A minibinder against an oomycete Tctex-type dynein light chain

The target, a Tctex-type dynein light chain from Oomycota: MPPATCYDFPLLKDEVSAIVQDAVLSTLEGNVYDHSKVTDWINIMTNSCVDDLQKLSPNFKYIVTCLLRQRKGAGLELSSTAYWDEKADGAFVGMCCHGNTHTGACTVSWENSSISVVIFVYGLAI

The starting binder, 78 residues long: SAEELIKEIMEKQLKKAKEIADPEKFRPVKVDDDDENGKRSVLFGGPDSDGNEVYMNAKWEKDDNDEESLRALLELLQ

Structure prediction before any mutation:
């Protein structure tokens, strides 16, 4: 079924997750938390998500929320040798989609050593 | 209003996640009506209980159904 004809948001979960994952990687991968850039990063990711979701399927009202938290070290100071272990590279640490027949939510979580982000996508059939 | 609904939605999400110790310190940082791109953007910020910076935004395409949609989302989060 082509996404543009889909009226059951949960059926789009793979495509929605891919859109969110791409937005996160293109914006945050390789970056260390920087308070002067964080608001720009959030805008870039959420604008990209909204735009790409509309292209995927126009049948839903999308609301995208992005929760970004600075991760300070866990009170451990890494040795200079361990400091170079690619702590700016990140990983997706959770993906979840659920909903009823028409309305749903998808959550994608990503983190590296200094940034934790959760993006929520709500698809509303109103 | 849509601004009040979004504030309530964000407070519920943050409270369930326990991301902020004092909700009064989680305040609007920027409220944008991006008319050139047709989107609403609301950004909140504040410290978590450990002093880490926390930001949360909401972004959507504006239309005549904004309040109805936000109210439906708020009901879902109850």

The site combines a helical face of the target, from His35 to Gln54, with the strand from Lys61 to Gln70 and nearby side chains such as Tyr33, Phe120 and Tyr122. The binder's third strand pairs with that target strand through backbone hydrogen bonds, while its second strand and helices add contacts on either side. All structures and binding outcomes here are computational predictions, not measurements, and could be mistaken. Substitutions are always in the binder, and each variant is built on and compared with the running best.

1. V54F/L73M ranks about level with the starting design. On the third strand, binder Val54 touches target Arg69, and the larger phenylalanine also reaches Leu67 and Leu68. In the second helix, methionine gives up the contacts of binder Leu73 with target Ile63 and Tyr122. Gain and loss may cancel, and neither substitution is kept.

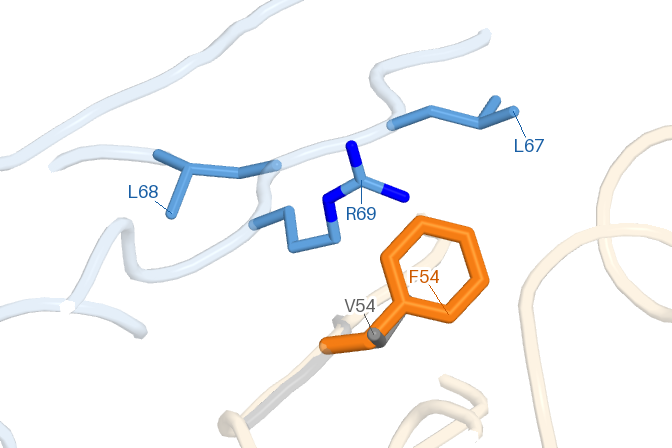
V54F beside target Leu67, Leu68 and Arg69, with the old side chain gray, the new one orange and target residues blue. Here and below, any dashes link polar atoms that lie close in one sampled model; the text follows the consensus of the predictions, so the two can differ.

2. With M56P/L70M, the modelled interface deteriorates sharply. Binder Pro56 still touches target Leu67, as the methionine did, and binder Met70 sits closer against target Ile63 than the leucine. However, the backbone hydrogen bonds from binder Gly51 to target Lys72 and between binder Glu53 and target Gln70 disappear. Proline lacks an amide hydrogen and restricts the backbone, so it plausibly distorts the pairing strand.

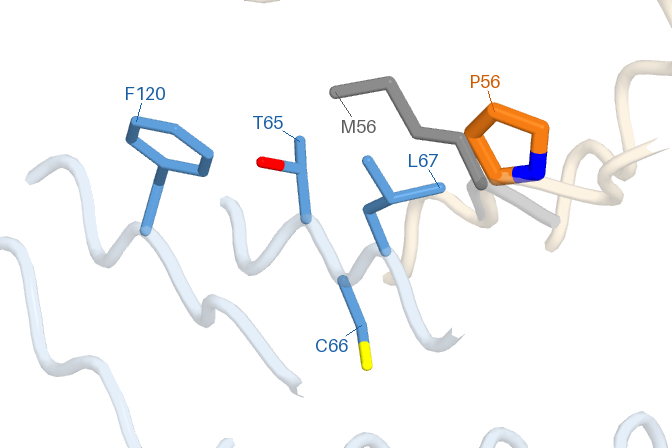
M56P with target Thr65, Cys66, Leu67 and Phe120.

3. Y55V/M56K ranks worse. Binder Tyr55 lies across target Val38, Thr39 and Ile42; valine keeps the backbone pairing with Leu68 but reaches only Val38 of the three. Binder Lys56 still meets target Leu67, now bringing a charge to a hydrophobic neighbor. Either change could be responsible, and the starting design remains the running best.

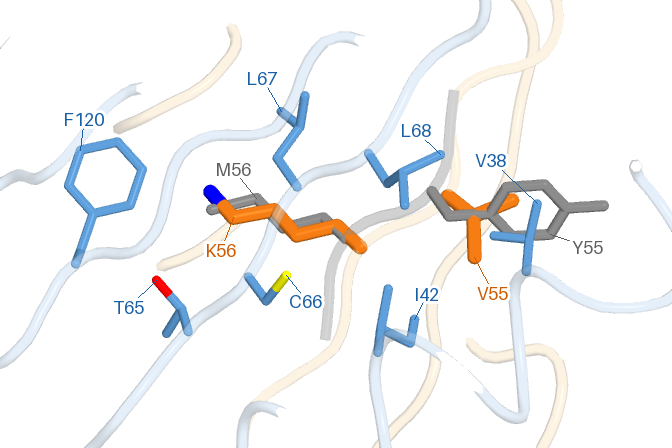
Y55V/M56K with target Val38, Ile42, Leu67, Leu68 and Phe120.

4. K39P/A58K is predicted to bind much more weakly. From the second strand, binder Lys39 rests against target Asn47 and Val50 and forms a salt bridge with Asp51. Proline loses all of this and is poorly suited to a strand. Binder Lys58 touches target Thr65, which the alanine only grazed, but the lost reach and charge at position 39 seem the likelier explanation.

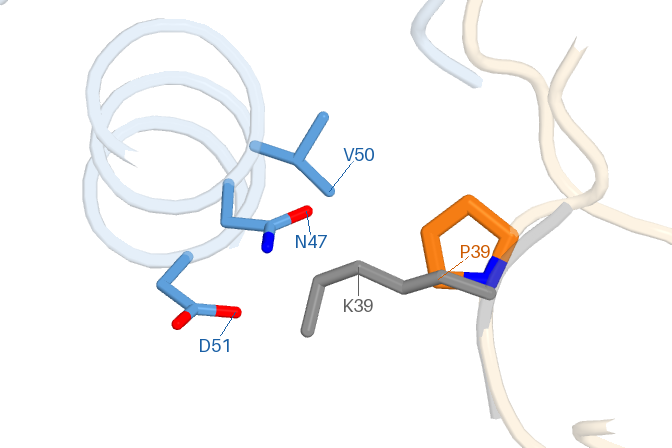
K39P with target Asn47, Val50 and Asp51.

5. D48E/L77K underperforms in silico. Binder Asp48, on the second strand, forms a salt bridge with target Arg69, whereas glutamate finds no lasting partner despite its identical charge. In the second helix, binder Leu77 only brushes target Tyr122, and lysine only brushes His98. The lost bridge may matter, though the pair does not isolate it.

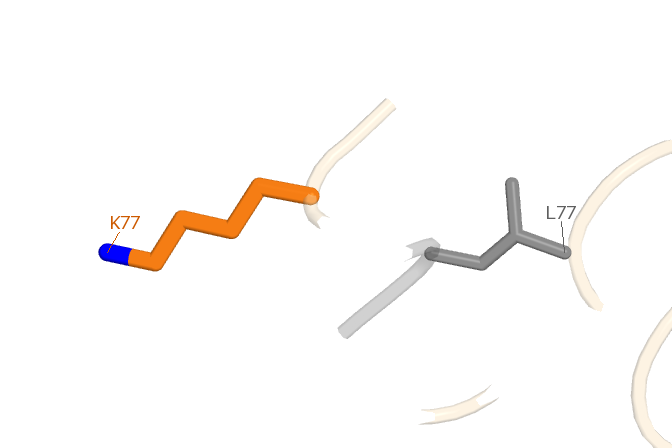
L77K, with the old binder superimposed on the new pose and no target residue near enough to draw.

6. For E19L/E53D, the ranking is essentially unchanged. In a binder loop, Leu19 replaces the glutamate's salt bridge to target Arg69 with packing against it, and keeps the Leu67 contact. On the third strand, binder Asp53 preserves the hydrogen bond to target Tyr33 and the pairing with Gln70, and hydrogen-bonds to His35. The shorter acid appears an adequate stand-in, but the variant is not adopted.

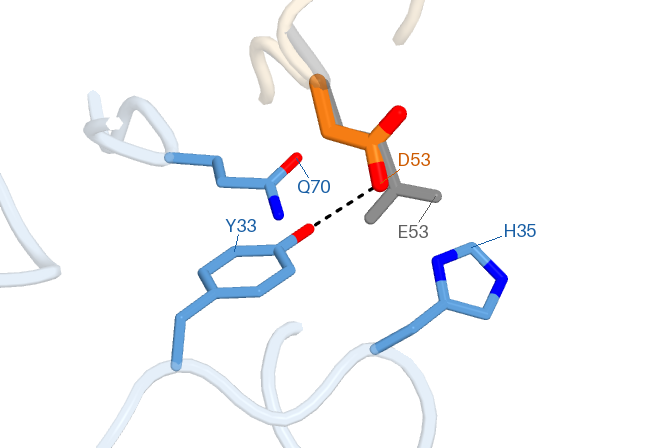
E53D with target Tyr33, His35 and Gln70.

7. K39R/N57Q ranks better and becomes the running best. Binder Arg39 keeps the contact with target Val50 and the bridge to Asp51, leaving Asn47 and adding a hydrogen bond to Gln54. Binder Gln57 retains the asparagine's contacts with target Ile42 and Thr46 and its backbone pairing with Cys66, but trades a side-chain bond to the Cys66 backbone for one to Asn43. Both longer side chains find new polar partners on the target helix, and either may supply the gain.

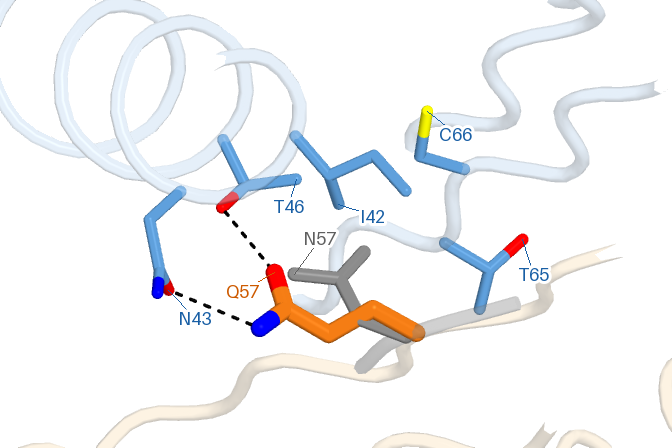
N57Q with target Ile42, Asn43, Thr46 and Cys66.

8. I6F/V54E ranks far below the new running best. In the first helix, binder Ile6 just grazes target Ile63, and phenylalanine makes no persistent target contact. Binder Glu54 lies against target Arg69, as valine did, without forming a salt bridge. These contacts do not explain so large a drop. The ring may disturb the binder's own packing, or glutamate may support the strand less well.

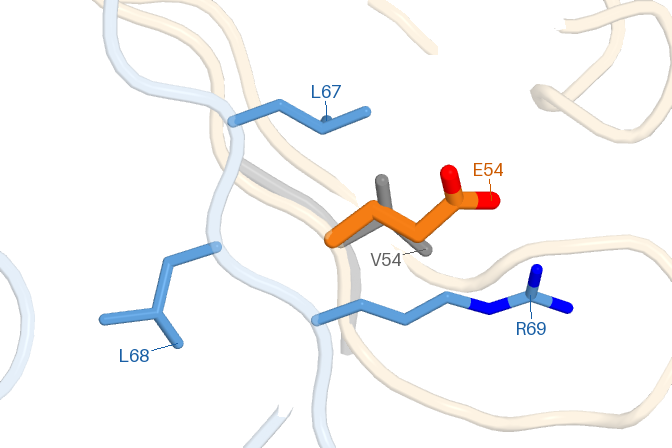
V54E with target Leu67, Leu68 and Arg69.

9. The modelled interface deteriorates with L43I/K59R. On the second strand, binder Ile43 touches target Thr39 just as leucine did. On the third, binder Arg59 reproduces the lysine's hydrogen bonds to target Asn43, Thr46 and Asn47, its packing against Val50 and its pairing with Val64. The contacts offer no explanation, and even this conservative pair is discarded.

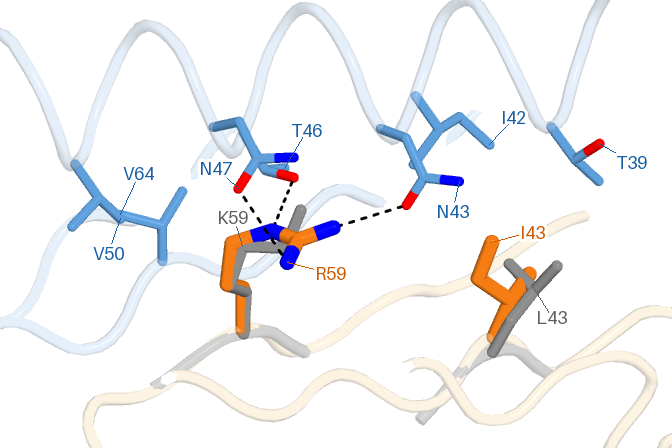
L43I/K59R with target Thr39, Asn43, Thr46, Asn47, Val50 and Val64.

10. K16R/Q57L makes no appreciable difference to the ranking. In the first helix, binder Arg16 settles against target Leu67 and Phe120, where lysine hardly reached Phe120. Binder Leu57 gives up the glutamine's hydrogen bonds to target Asn43 and Thr46 but packs against Ile42 and Thr46. Nonpolar contact may replace those bonds, or Arg16 may cover their loss.

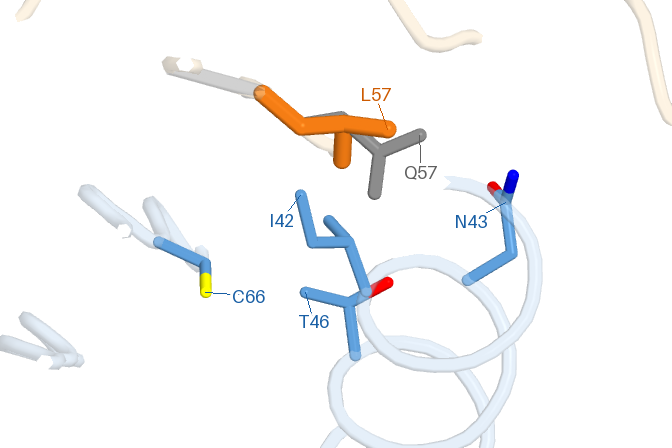
Q57L with target Ile42, Asn43, Thr46 and Cys66.

11. K59N/D63Y is predicted to bind about as tightly as the running best. Binder Asn59 still hydrogen-bonds to target Thr46 and Asn47 and pairs with Val64, though it falls short of Asn43 and Val50. In the following loop, binder Asp63 has only a marginal contact with target Lys61, and tyrosine makes no stable one. Position 59 apparently needs neither the charge nor the length of lysine.

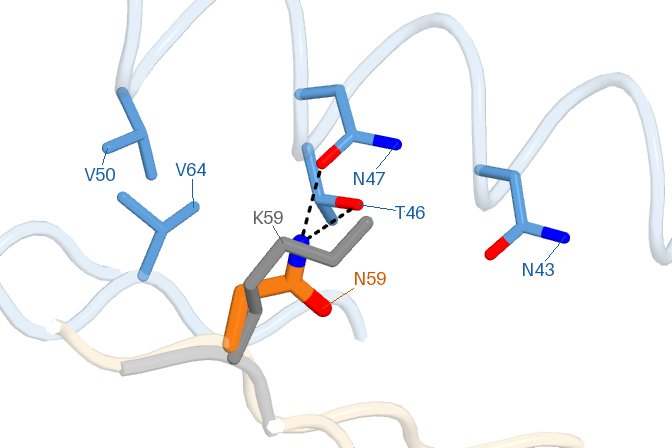
K59N with target Asn43, Thr46, Asn47, Val50 and Val64.

12. L5M/Q57E also holds level in silico. Binder Met5, in the first helix, reaches target Thr103 and Leu124, where leucine had no regular partner. Binder Glu57 keeps the contacts with target Ile42, Thr46 and Cys66 but loses the hydrogen bond to Asn43. That bond again looks dispensable, unless the methionine compensates, and the running best stands.

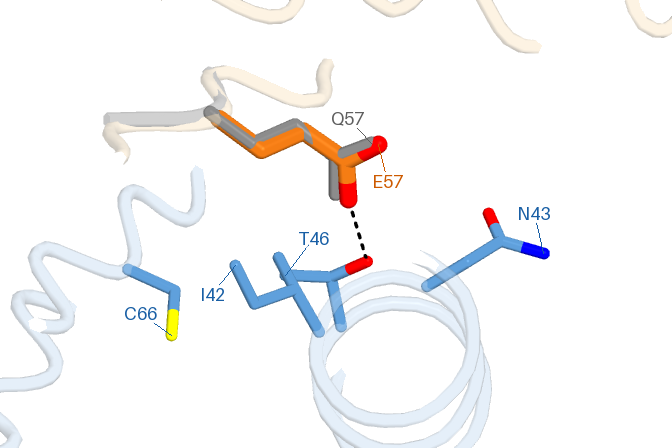
Q57E with target Ile42, Asn43, Thr46 and Cys66.

13. D48R/M56E is predicted to bind more weakly. Binder Asp48 is by now only in light contact with target Arg69, and arginine puts a like charge beside it. Binder Glu56 still touches target Leu67, but offers it a carboxylate in place of methionine's nonpolar chain. Both look like chemical mismatches. Every variant so far that replaces Met56 ranks worse, although each carries a second substitution.

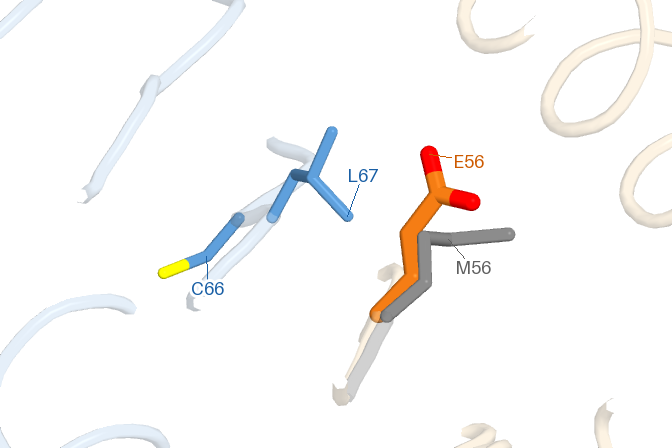
M56E with target Cys66 and Leu67.

14. With A58Q/K59Y, the modelled interface neither improves nor deteriorates. Binder Gln58 stays as loosely associated with target Val64 and Thr65 as the alanine. Binder Tyr59 abandons the lysine's side-chain hydrogen bonds and lays its ring against target Thr46, Val50 and Val64, keeping the backbone pairing. This partly nonpolar patch seems to accept packing in exchange for polar bonds.

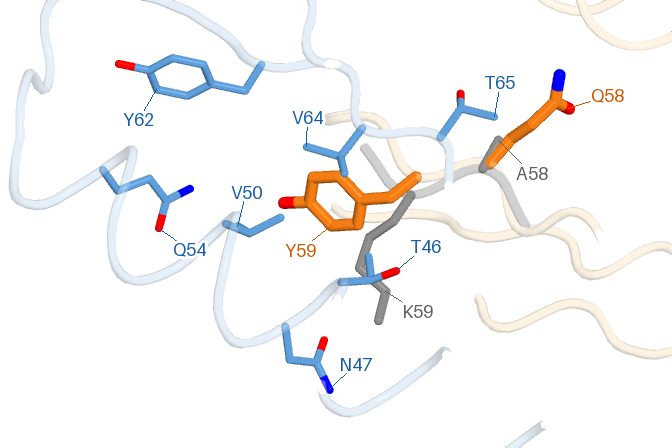
A58Q/K59Y with target Thr46, Asn47, Val50, Val64 and Thr65.

15. E19V/E61T outperforms the running best in silico and replaces it. Binder Glu19 no longer has a consistent target contact, whereas valine packs against Arg69. At the end of the third strand, binder Thr61 keeps the hydrogen bond to target Gln54 and makes a backbone bond to Lys61, which also gains contacts with binder Asp66 and Ser69. Threonine favors strands and removes an acid near target Asp51. Either property could help, but its contribution cannot be separated from that of Val19.

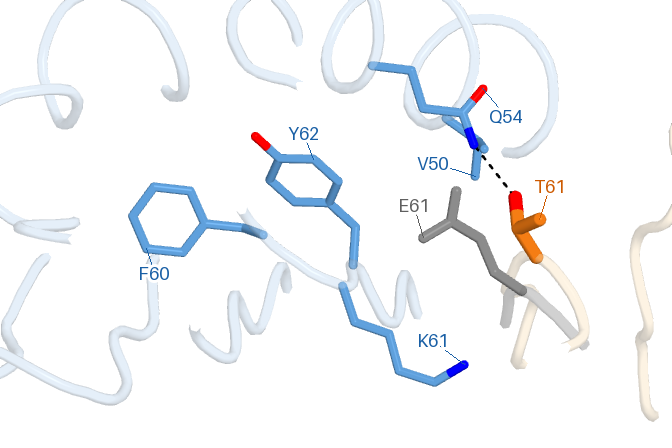
E61T with target Val50, Gln54, Lys61 and Tyr62.

16. V29I/K59L ranks about the same as that design. Binder position 29, on the first strand, stays clear of the target with either residue. Binder Leu59 loses the hydrogen bonds to target Asn43, Thr46 and Asn47, yet packs against Thr46, Asn47 and Val50 and remains paired with Val64. As with tyrosine, packing appears to be an even trade, and the lysine stays.

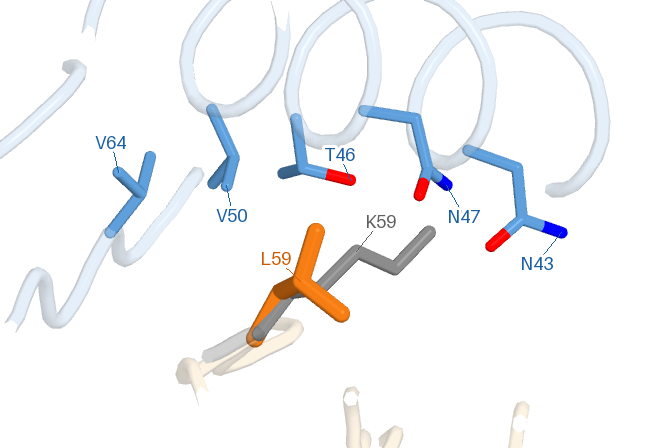
K59L with target Asn43, Thr46, Asn47, Val50 and Val64.

17. E53Y/Y55S leaves the ranking about where it was. Binder Tyr53 rests against target His35 but loses the glutamate's hydrogen bonds to it and to Tyr33. Binder Ser55 gives up the packing against target Val38, Thr39 and Ile42. Both backbone pairings, with Gln70 and Leu68, survive and may matter more than these side chains. This tolerance also points to M56K as the likelier liability in variant 3.

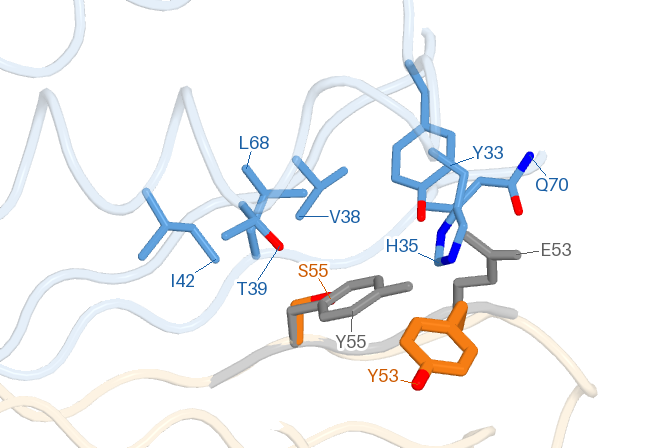
E53Y/Y55S with target Tyr33, His35, Val38, Thr39, Ile42, Leu68 and Gln70.

The best design overall is variant 15, which carries E19V/K39R/N57Q/E61T. It ranks far better than the start, and its interface is predicted with confidence.

Its sequence: SAEELIKEIMEKQLKKAKVIADPEKFRPVKVDDDDENGRRSVLFGGPDSDGNEVYMQAKWTKDDNDEESLRALLELLQ

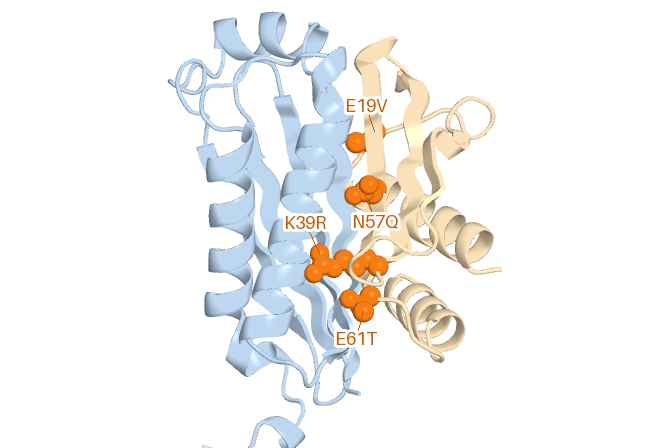
The final complex, with the target pale blue, the binder pale orange and the side chains that differ from the start as orange spheres.

The predictions favor, first, an intact pairing strand, with binder positions 53, 55, 57 and 59 bonded through the backbone to target Gln70, Leu68, Cys66 and Val64. Their side chains have some freedom: aspartate or tyrosine at 53, serine at 55, leucine or glutamate at 57, and asparagine, tyrosine or leucine at 59 all appear in variants that hold level.

Around that strand, the models prefer methionine at binder position 56 against target Leu67, an uncharged hydrophobic residue at 54 beside Arg69, and a long basic side chain at 39 for Asp51. Arg39 with Gln57, and Val19 with Thr61, are favored as pairs. The best design also sets binder Leu73, Leu76 and Leu77 against target Tyr122, and Asp63 and Asp66 against target Lys61.

The predictions argue against proline in the binder's contacting strands, a charge at 56, and replacing Asp48, particularly with a positive residue beside target Arg69. They also disfavor I6F/V54E and L43I/K59R, for reasons the contacts leave open. Since every substitution comes with a partner, each preference at a single position remains an inference.